The target is a Fis family transcriptional regulator from Burkholderiaceae.

Target sequence: MSHSPARPSRRKPLTREMLLPLPVSKVRALSLENHHALAAMRTGRGNVDQMSCLLKVVYLAWFLLDDPATERAQVFRDAEAALERSSTRAQRREGWILPEDDCTAIEQILVLHDDQLASLASHRYTSAWTSLTQFVASPKQSPLPVARNNVPDVQHDAH

Starting minibinder sequence: MSEETFRKLKKAARKVTKKLLKGADEKVKKALRTAPRAIIWLQTYEEFKSLADDEELEKLTEKVGKKPLSELEEMLAQ

Structure prediction before any mutation:
Amino acid sequence: MSHSPARPSRRKPLTREMLLPLPVSKVRALSLENHHALAAMRTGRGNVDQMSCLLKVVYLAWFLLDDPATERAQVFRDAEAALERSSTRAQRREGWILPEDDCTAIEQILVLHDDQLASLASHRYTSAWTSLTQFVASPKQSPLPVARNNVPDVQHDAH
Amino acid sequence: MSEETFRKLKKAARKVTKKLLKGADEKVKKALRTAPRAIIWLQTYEEFKSLADDEELEKLTEKVGKKPLSELEEMLAQ
């Protein structure tokens, strides 16, 4: 039997603002931050902050994808791998650099994410951050599906 | 969690990255996975402080933040 008085809830009811798109000024600020991070990495002026920003965008864009299929995941896996190579280069004291070949997938995802930010209701964006937070807390190495090789279906005959 | 605490933890994540880039490859590889996760987590909280409080998100953020923060503190103490 509950005998504690109810505490006032600090949580607001769902508002019309949560159903509206992100404000244009916020979309522009996020886009600028994301593209600036890529530029910094491309020119060797980045660090763990810009690498982490780009990795965040790769994962958010994945969580916001309406129709995730295995073939669509490849661009995200390529971008993730490129950022991992940048971390490896930094570990070897070669700097936080992304060569041009490594920037292609990341740039495609930044453009996709710009479109996502321009069209999504703000609660969708909040939900994507929740998914990212859950991934960060998990033991998983990546939230992206593993690439499936076209392995021949080798099944032993019953006889 | 206070604004000063977040600023200190963000600085700690950067210090861990810098310290571990000088270390052996095996330790550095593990640490480079840990530091970005902590930085991403801090960015999540920074993003939500400009919005209204969300009780569910606050609980998730508090639960999640304890693990990577304690890992960063252990790395800095070494």

All structures and effects on binding described here are computed rather than measured.

## Candidate 1

For Q43R+E56G, the prediction is weaker binding than the starting design. Neither protein has a reliable pose on the target, so contacts cannot explain the result. Arginine adds bulk and charge to binder helix 2, and glycine may destabilize helix 3. The starting design remains the incumbent.

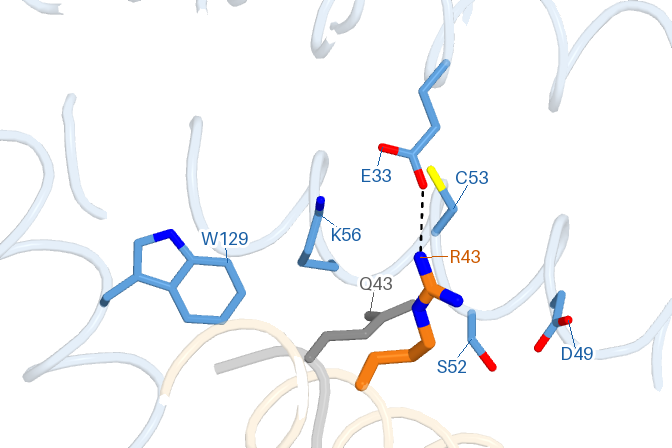
Q43R, with the old side chain in gray, the new one in orange, and target residues including Asp49, Ser52 and Cys53 in blue. Throughout, dashed lines are the polar contacts of just the one model drawn; the discussion ignores those that don't recur across predictions.

## Candidate 2

When modelled, D53K+E56Y hurts binding. It replaces acidic binder residues in a loop and in helix 3, making the protein more positive, but without a dependable pose the cause remains open.

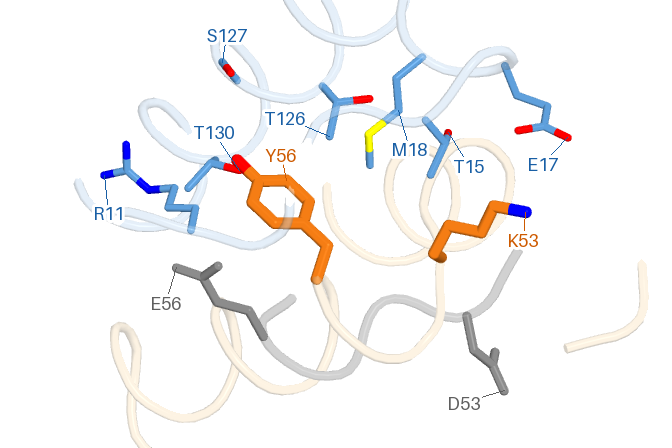
D53K+E56Y, with target residues including Arg11, Thr126 and Thr130.

## Candidate 3

T17L+L21H+R33Y+I39H is expected to lower affinity for the target. The binder's placement is again uncertain. Exchanging its Leu21 and Ile39 for the more polar histidine may remove useful hydrophobic surface from helices 1 and 2.

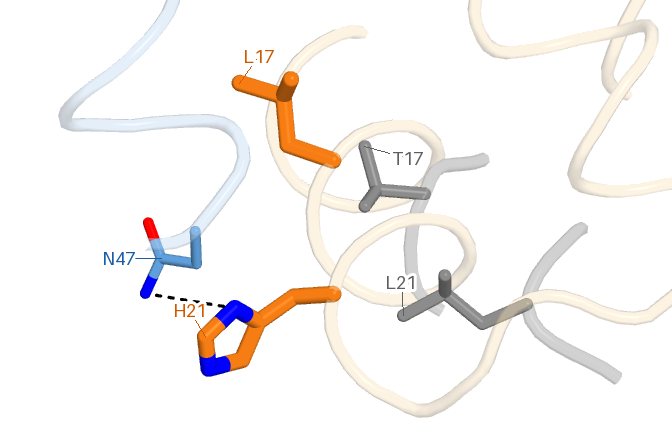
T17L+L21H and target Asn47, with the old binder laid onto the new pose.

## Candidate 4

With K10R+R14K, binding is expected to decrease relative to the incumbent. Both mutations lie in binder helix 1 and preserve positive charge, and no trustworthy contacts are available to explain the decline.

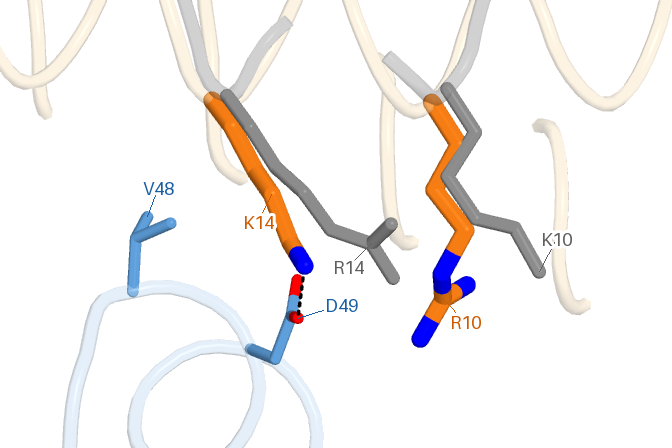
K10R+R14K, with target Val48 and Asp49.

## Candidate 5

Under L21F+P36I, predicted affinity moves sharply upward. The binder now adopts a well-defined pose, in which Ile36 of helix 2 rests against target Met51, while Phe21 of helix 1 makes no consistent contact.

Proline lacks the backbone amide hydrogen that helical hydrogen bonding requires, so isoleucine plausibly steadies helix 2 while giving the methionine a nonpolar partner. The mutations are not tested separately, however. Both are carried forward in the new incumbent.

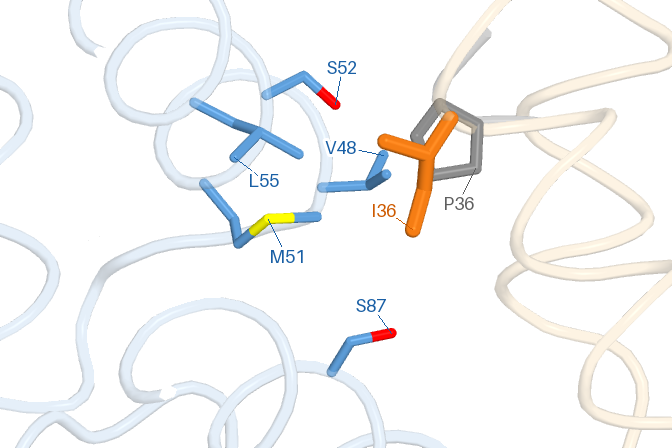
P36I, with target residues including Val48, Met51 and Leu55.

## Candidate 6

Built from the new incumbent, I36H+Y45I+A52Q+D53A is predicted to be much the weaker binder. Binder His36 still meets target Met51 and adds a hydrogen bond to target Ser52, but Ile45 loses the packing that Tyr45 made against target Trp129. In the binder's loop, Gln52 gives up marginal contacts with target Thr126 and Trp129, and position 53 grazes target Thr126 instead of Lys12.

The pose also shifts. Binder Phe21 reaches target Ala90 and Gln91, but binder Arg37 leaves target Phe135, and binder Ile40 leaves target Ser52 and Leu55. The losses along helix 2 appear to outweigh the gains.

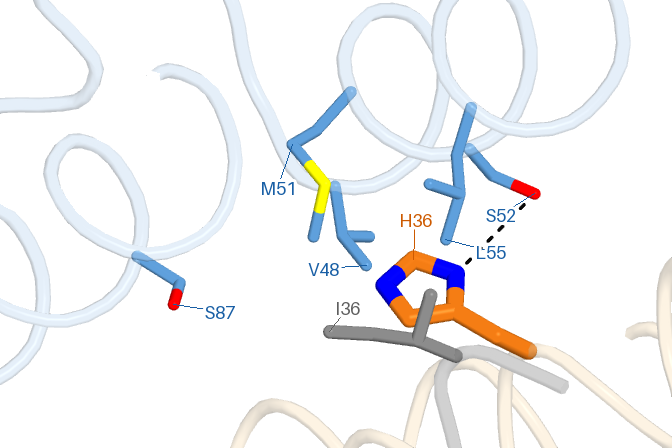
I36H, with target residues including Met51 and Ser52.

## Candidate 7

For K19E+I40M, the prediction is essentially unchanged binding. Binder position 19, in helix 1, has no lasting contact with either side chain. In helix 2, Met40 keeps the contacts of Ile40 with target Ser52, Leu55 and Lys56, and trades Leu132 for Tyr59 and Phe135. Other contacts come and go, and the site seems to accept either hydrophobic residue. The incumbent is retained.

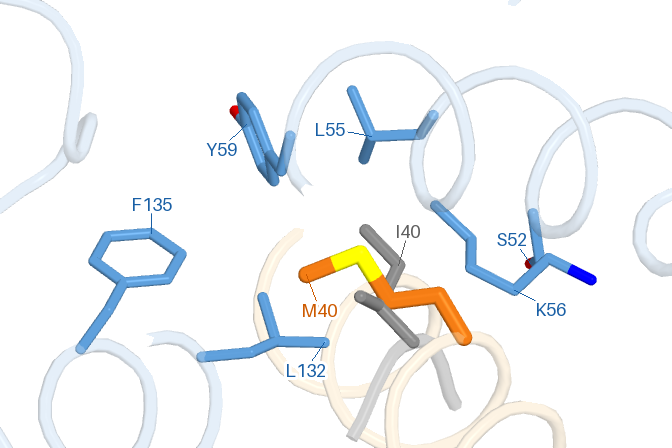
I40M, with target residues including Leu55, Tyr59, Leu132 and Phe135.

## Candidate 8

When modelled, R33H+I36W+Q43F+E56Q hurts binding severely, and no reliable pose remains. In the incumbent, binder Arg33 and Glu56 only brush the target, whereas Ile36 lies against target Met51 and binder Gln43 hydrogen-bonds to the backbone of target Asp49 and Cys53. Phenylalanine cannot form those bonds and tryptophan may be too large, which makes these two helix 2 mutations the likelier causes.

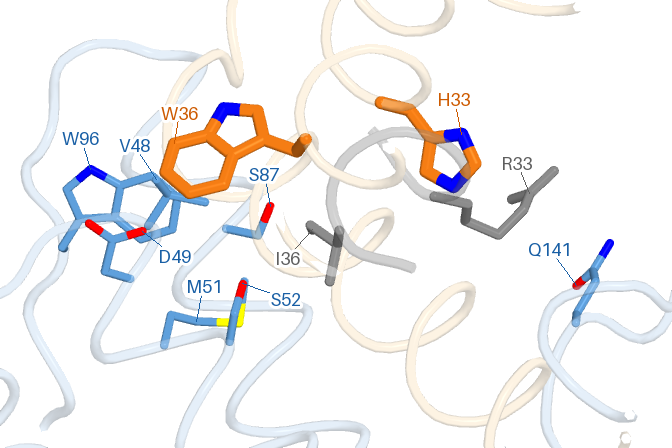
R33H+I36W laid onto the earlier design's pose, with target residues including Met51 and Gln141.

## Candidate 9

R33I+Y45N+F48M+D53N is expected to lower affinity greatly. The complex again becomes poorly defined. Binder Arg33 and Asp53 are peripheral in the incumbent, but in helix 2, Tyr45 leans on target Trp129, and binder Phe48 on target Lys26, Leu30 and Tyr125. Removing both aromatic rings at once may leave that end of the helix with too little packing surface.

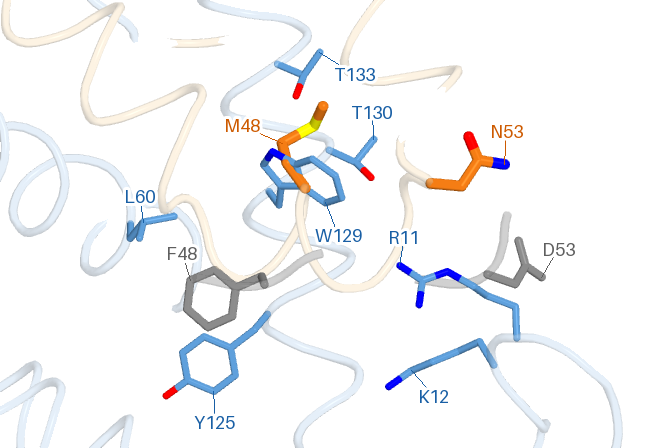
F48M+D53N laid onto the earlier design's pose, with target residues including Lys12, Tyr125 and Trp129.

## Candidate 10

With Q43W+F48H, binding is expected to fall far below that of the incumbent. The binder cannot be placed with confidence. Its Trp43 probably fits poorly where glutamine bonded to the target backbone, and its His48 offers target Leu30 a more polar partner than phenylalanine. Either mutation could be responsible.

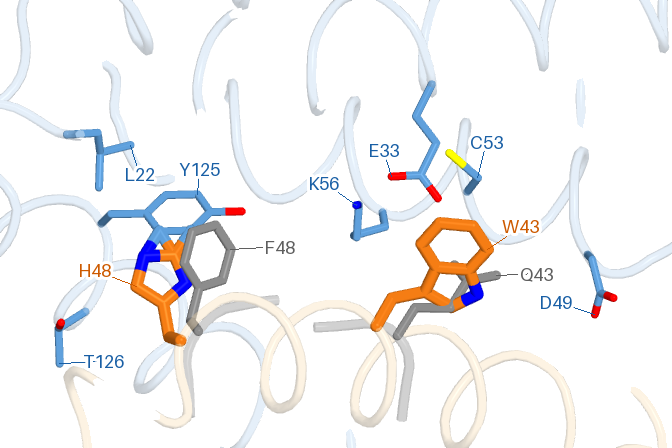
Q43W+F48H, with target residues including Asp49, Cys53 and Tyr125.

## Candidate 11

Under A24D+W41L, computed affinity rises substantially. Binder position 24, in a loop, has no steady partner before or after. In helix 2, Trp41 contacts target Trp129, Thr133 and Val136 and hydrogen-bonds to Thr133, whereas the smaller leucine keeps only the packing on Thr133 and Val136.

The pose shifts, bringing binder Glu47 onto target Trp129 as binder Tyr45 leaves it. Binder Leu20 and Leu51 meet target Arg93 and Lys26, respectively. Glu47 loses a backbone hydrogen bond to that lysine but escapes the like charge of target Glu33. Less bulk at position 41 may let the helix seat better, although a contribution from Asp24 cannot be excluded. This candidate becomes the incumbent.

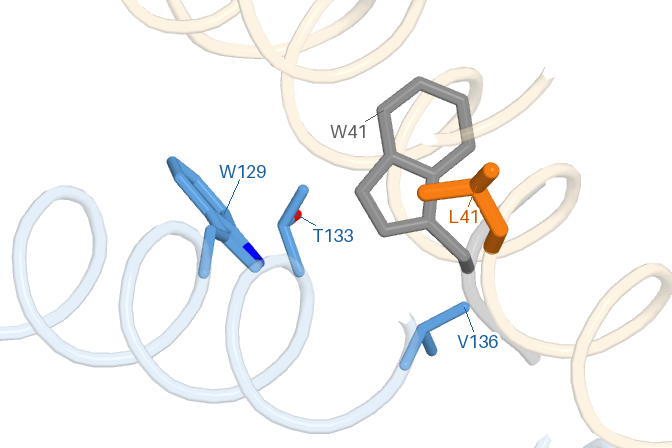
W41L, with target Trp129, Thr133 and Val136.

## Candidate 12

Built from that incumbent, L20A+F21L+T61F+P68L is predicted to be the stronger binder. In binder helix 1, Ala20 gives up packing on target Arg93, but the restored Leu21 settles against target Ala90, Gln91 and Trp96, where phenylalanine had no stable contact. In binder helix 3, Phe61 packs against target Thr133, which threonine only grazed, and Leu68 lightly touches target Val136, unlike the proline it replaces.

Binder Lys22 and Arg37 also gain hydrogen bonds to target Arg93 and Val136, respectively. A better fit of both flanking helices may explain the gain, and all four mutations pass together into the new incumbent.

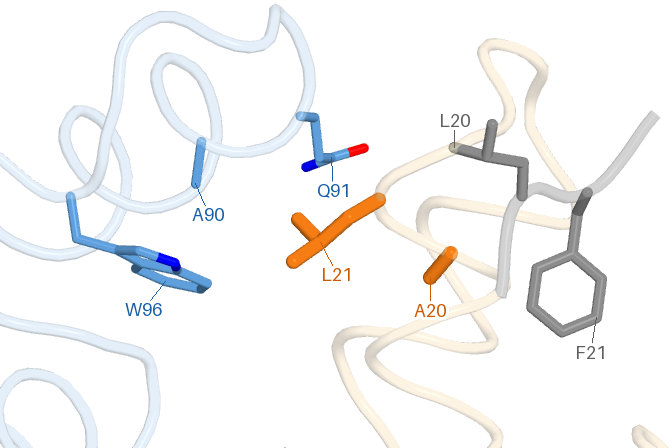
L20A+F21L and target Ala90, Gln91 and Trp96, with the old binder laid onto the new pose.

## Candidate 13

For L51F+L60S+V64T+K67M, the prediction is little change in binding. Binder Phe51 keeps leucine's contacts with target Leu22, Lys26 and Trp129 and extends to Pro23 and Leu30. In binder helix 3, Ser60 loses most of the packing on target Thr130 and Thr133, while Thr64 preserves valine's contacts. Binder Met67 replaces a hydrogen bond to the backbone of target Ala137 with packing. Gains and losses may cancel, and the incumbent stands.

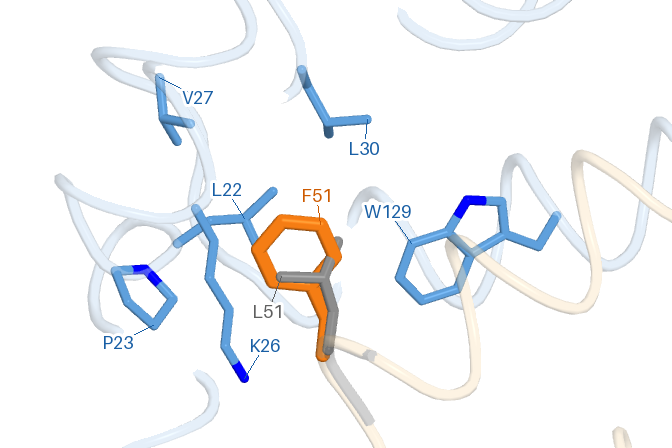
L51F, with target residues including Leu22, Lys26, Leu30 and Trp129.

## Candidate 14

When modelled, R14K+L57E neither helps nor hurts binding appreciably. Binder Lys14 loses arginine's salt bridge to target Asp49. In binder helix 3, Glu57 trades leucine's packing on target Trp129 and Thr130 for contact with Thr126 and a hydrogen bond to Thr130, which may compensate. Neither mutation is kept.

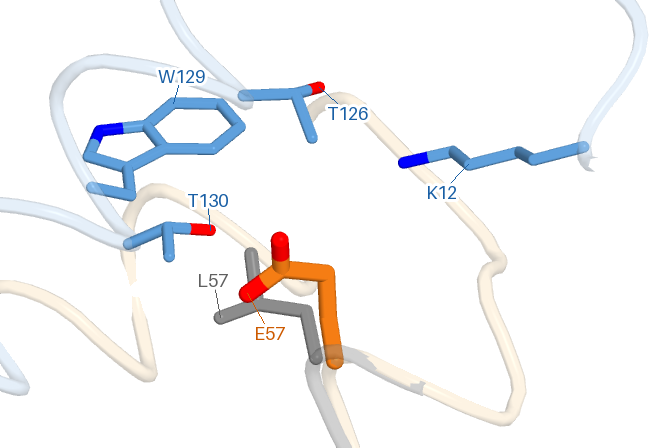
L57E, with target Lys12, Thr126, Trp129 and Thr130.

## Candidate 15

R14D+E47Q is expected to leave affinity roughly intact. Binder positions 14 and 47 lose their salt bridges to target Asp49 and Lys56, respectively. Binder Gln47 nevertheless retains the packing on target Leu30 and Trp129 and the hydrogen bond to Trp129, suggesting that shape and hydrogen bonding matter more here than charge. The incumbent is unchanged.

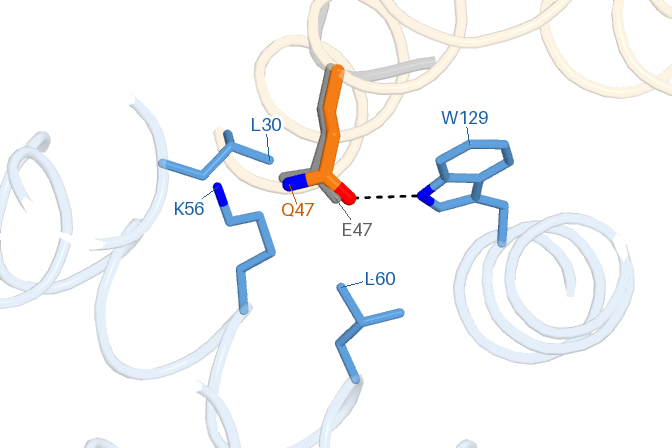
E47Q, with target Leu30, Lys56, Leu60 and Trp129.

## Candidate 16

With L21M+L32A, binding is expected to stay about level with the incumbent. Binder Met21 only skims target Gln91 and Arg93, where leucine packed on Ala90, Gln91 and Trp96. Binder Ala32, in helix 2, largely withdraws from target Gln91, and binder Lys22 loses its backbone hydrogen bond. The contacts do not explain why these losses cost so little, and the mutations are not adopted.

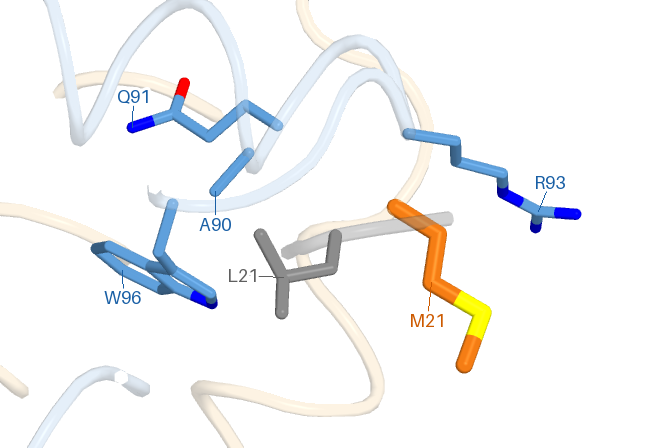
L21M, with target Ala90, Gln91, Arg93 and Trp96.

## What the predictions favor

Candidate 12 is the best design overall, with far stronger predicted binding than the start, from which it differs by L20A+A24D+P36I+W41L+T61F+P68L.

Final sequence: MSEETFRKLKKAARKVTKKALKGDDEKVKKALRTAIRAIILLQTYEEFKSLADDEELEKLFEKVGKKLLSELEEMLAQ

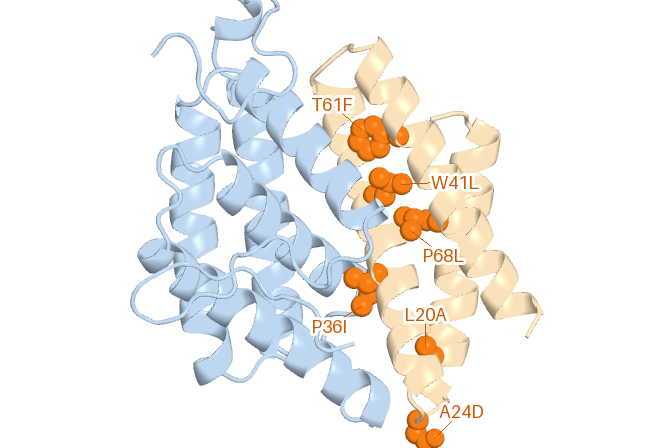
The final complex, with the target in pale blue, the binder in pale orange, and side chains that differ from the start as orange spheres.

Because every candidate combines mutations, preferences at single positions are inferences. The predictions favor an interface carried by binder helix 2, with medium-sized hydrophobic side chains: Ile36 against target Met51, isoleucine or methionine at position 40 against target Leu55, and Leu41 against target Thr133 and Val136. Binder Arg37 and Gln43 supply hydrogen bonds to the target backbone. Target Trp129 is met by glutamate or glutamine at binder position 47 and by nonpolar residues at 48 and 51.

On the flanks, binder Leu21 lies against target Trp96, and binder Leu60, Phe61 and Val64 gather around target Thr133. These regions tolerate some substitution, and the salt bridges from binder positions 14 and 47 appear dispensable. Within the binder, the predictions argue against proline, histidine or tryptophan at 36, tryptophan at 41, arginine or aromatic residues at 43, and combinations that remove Tyr45 or Phe48.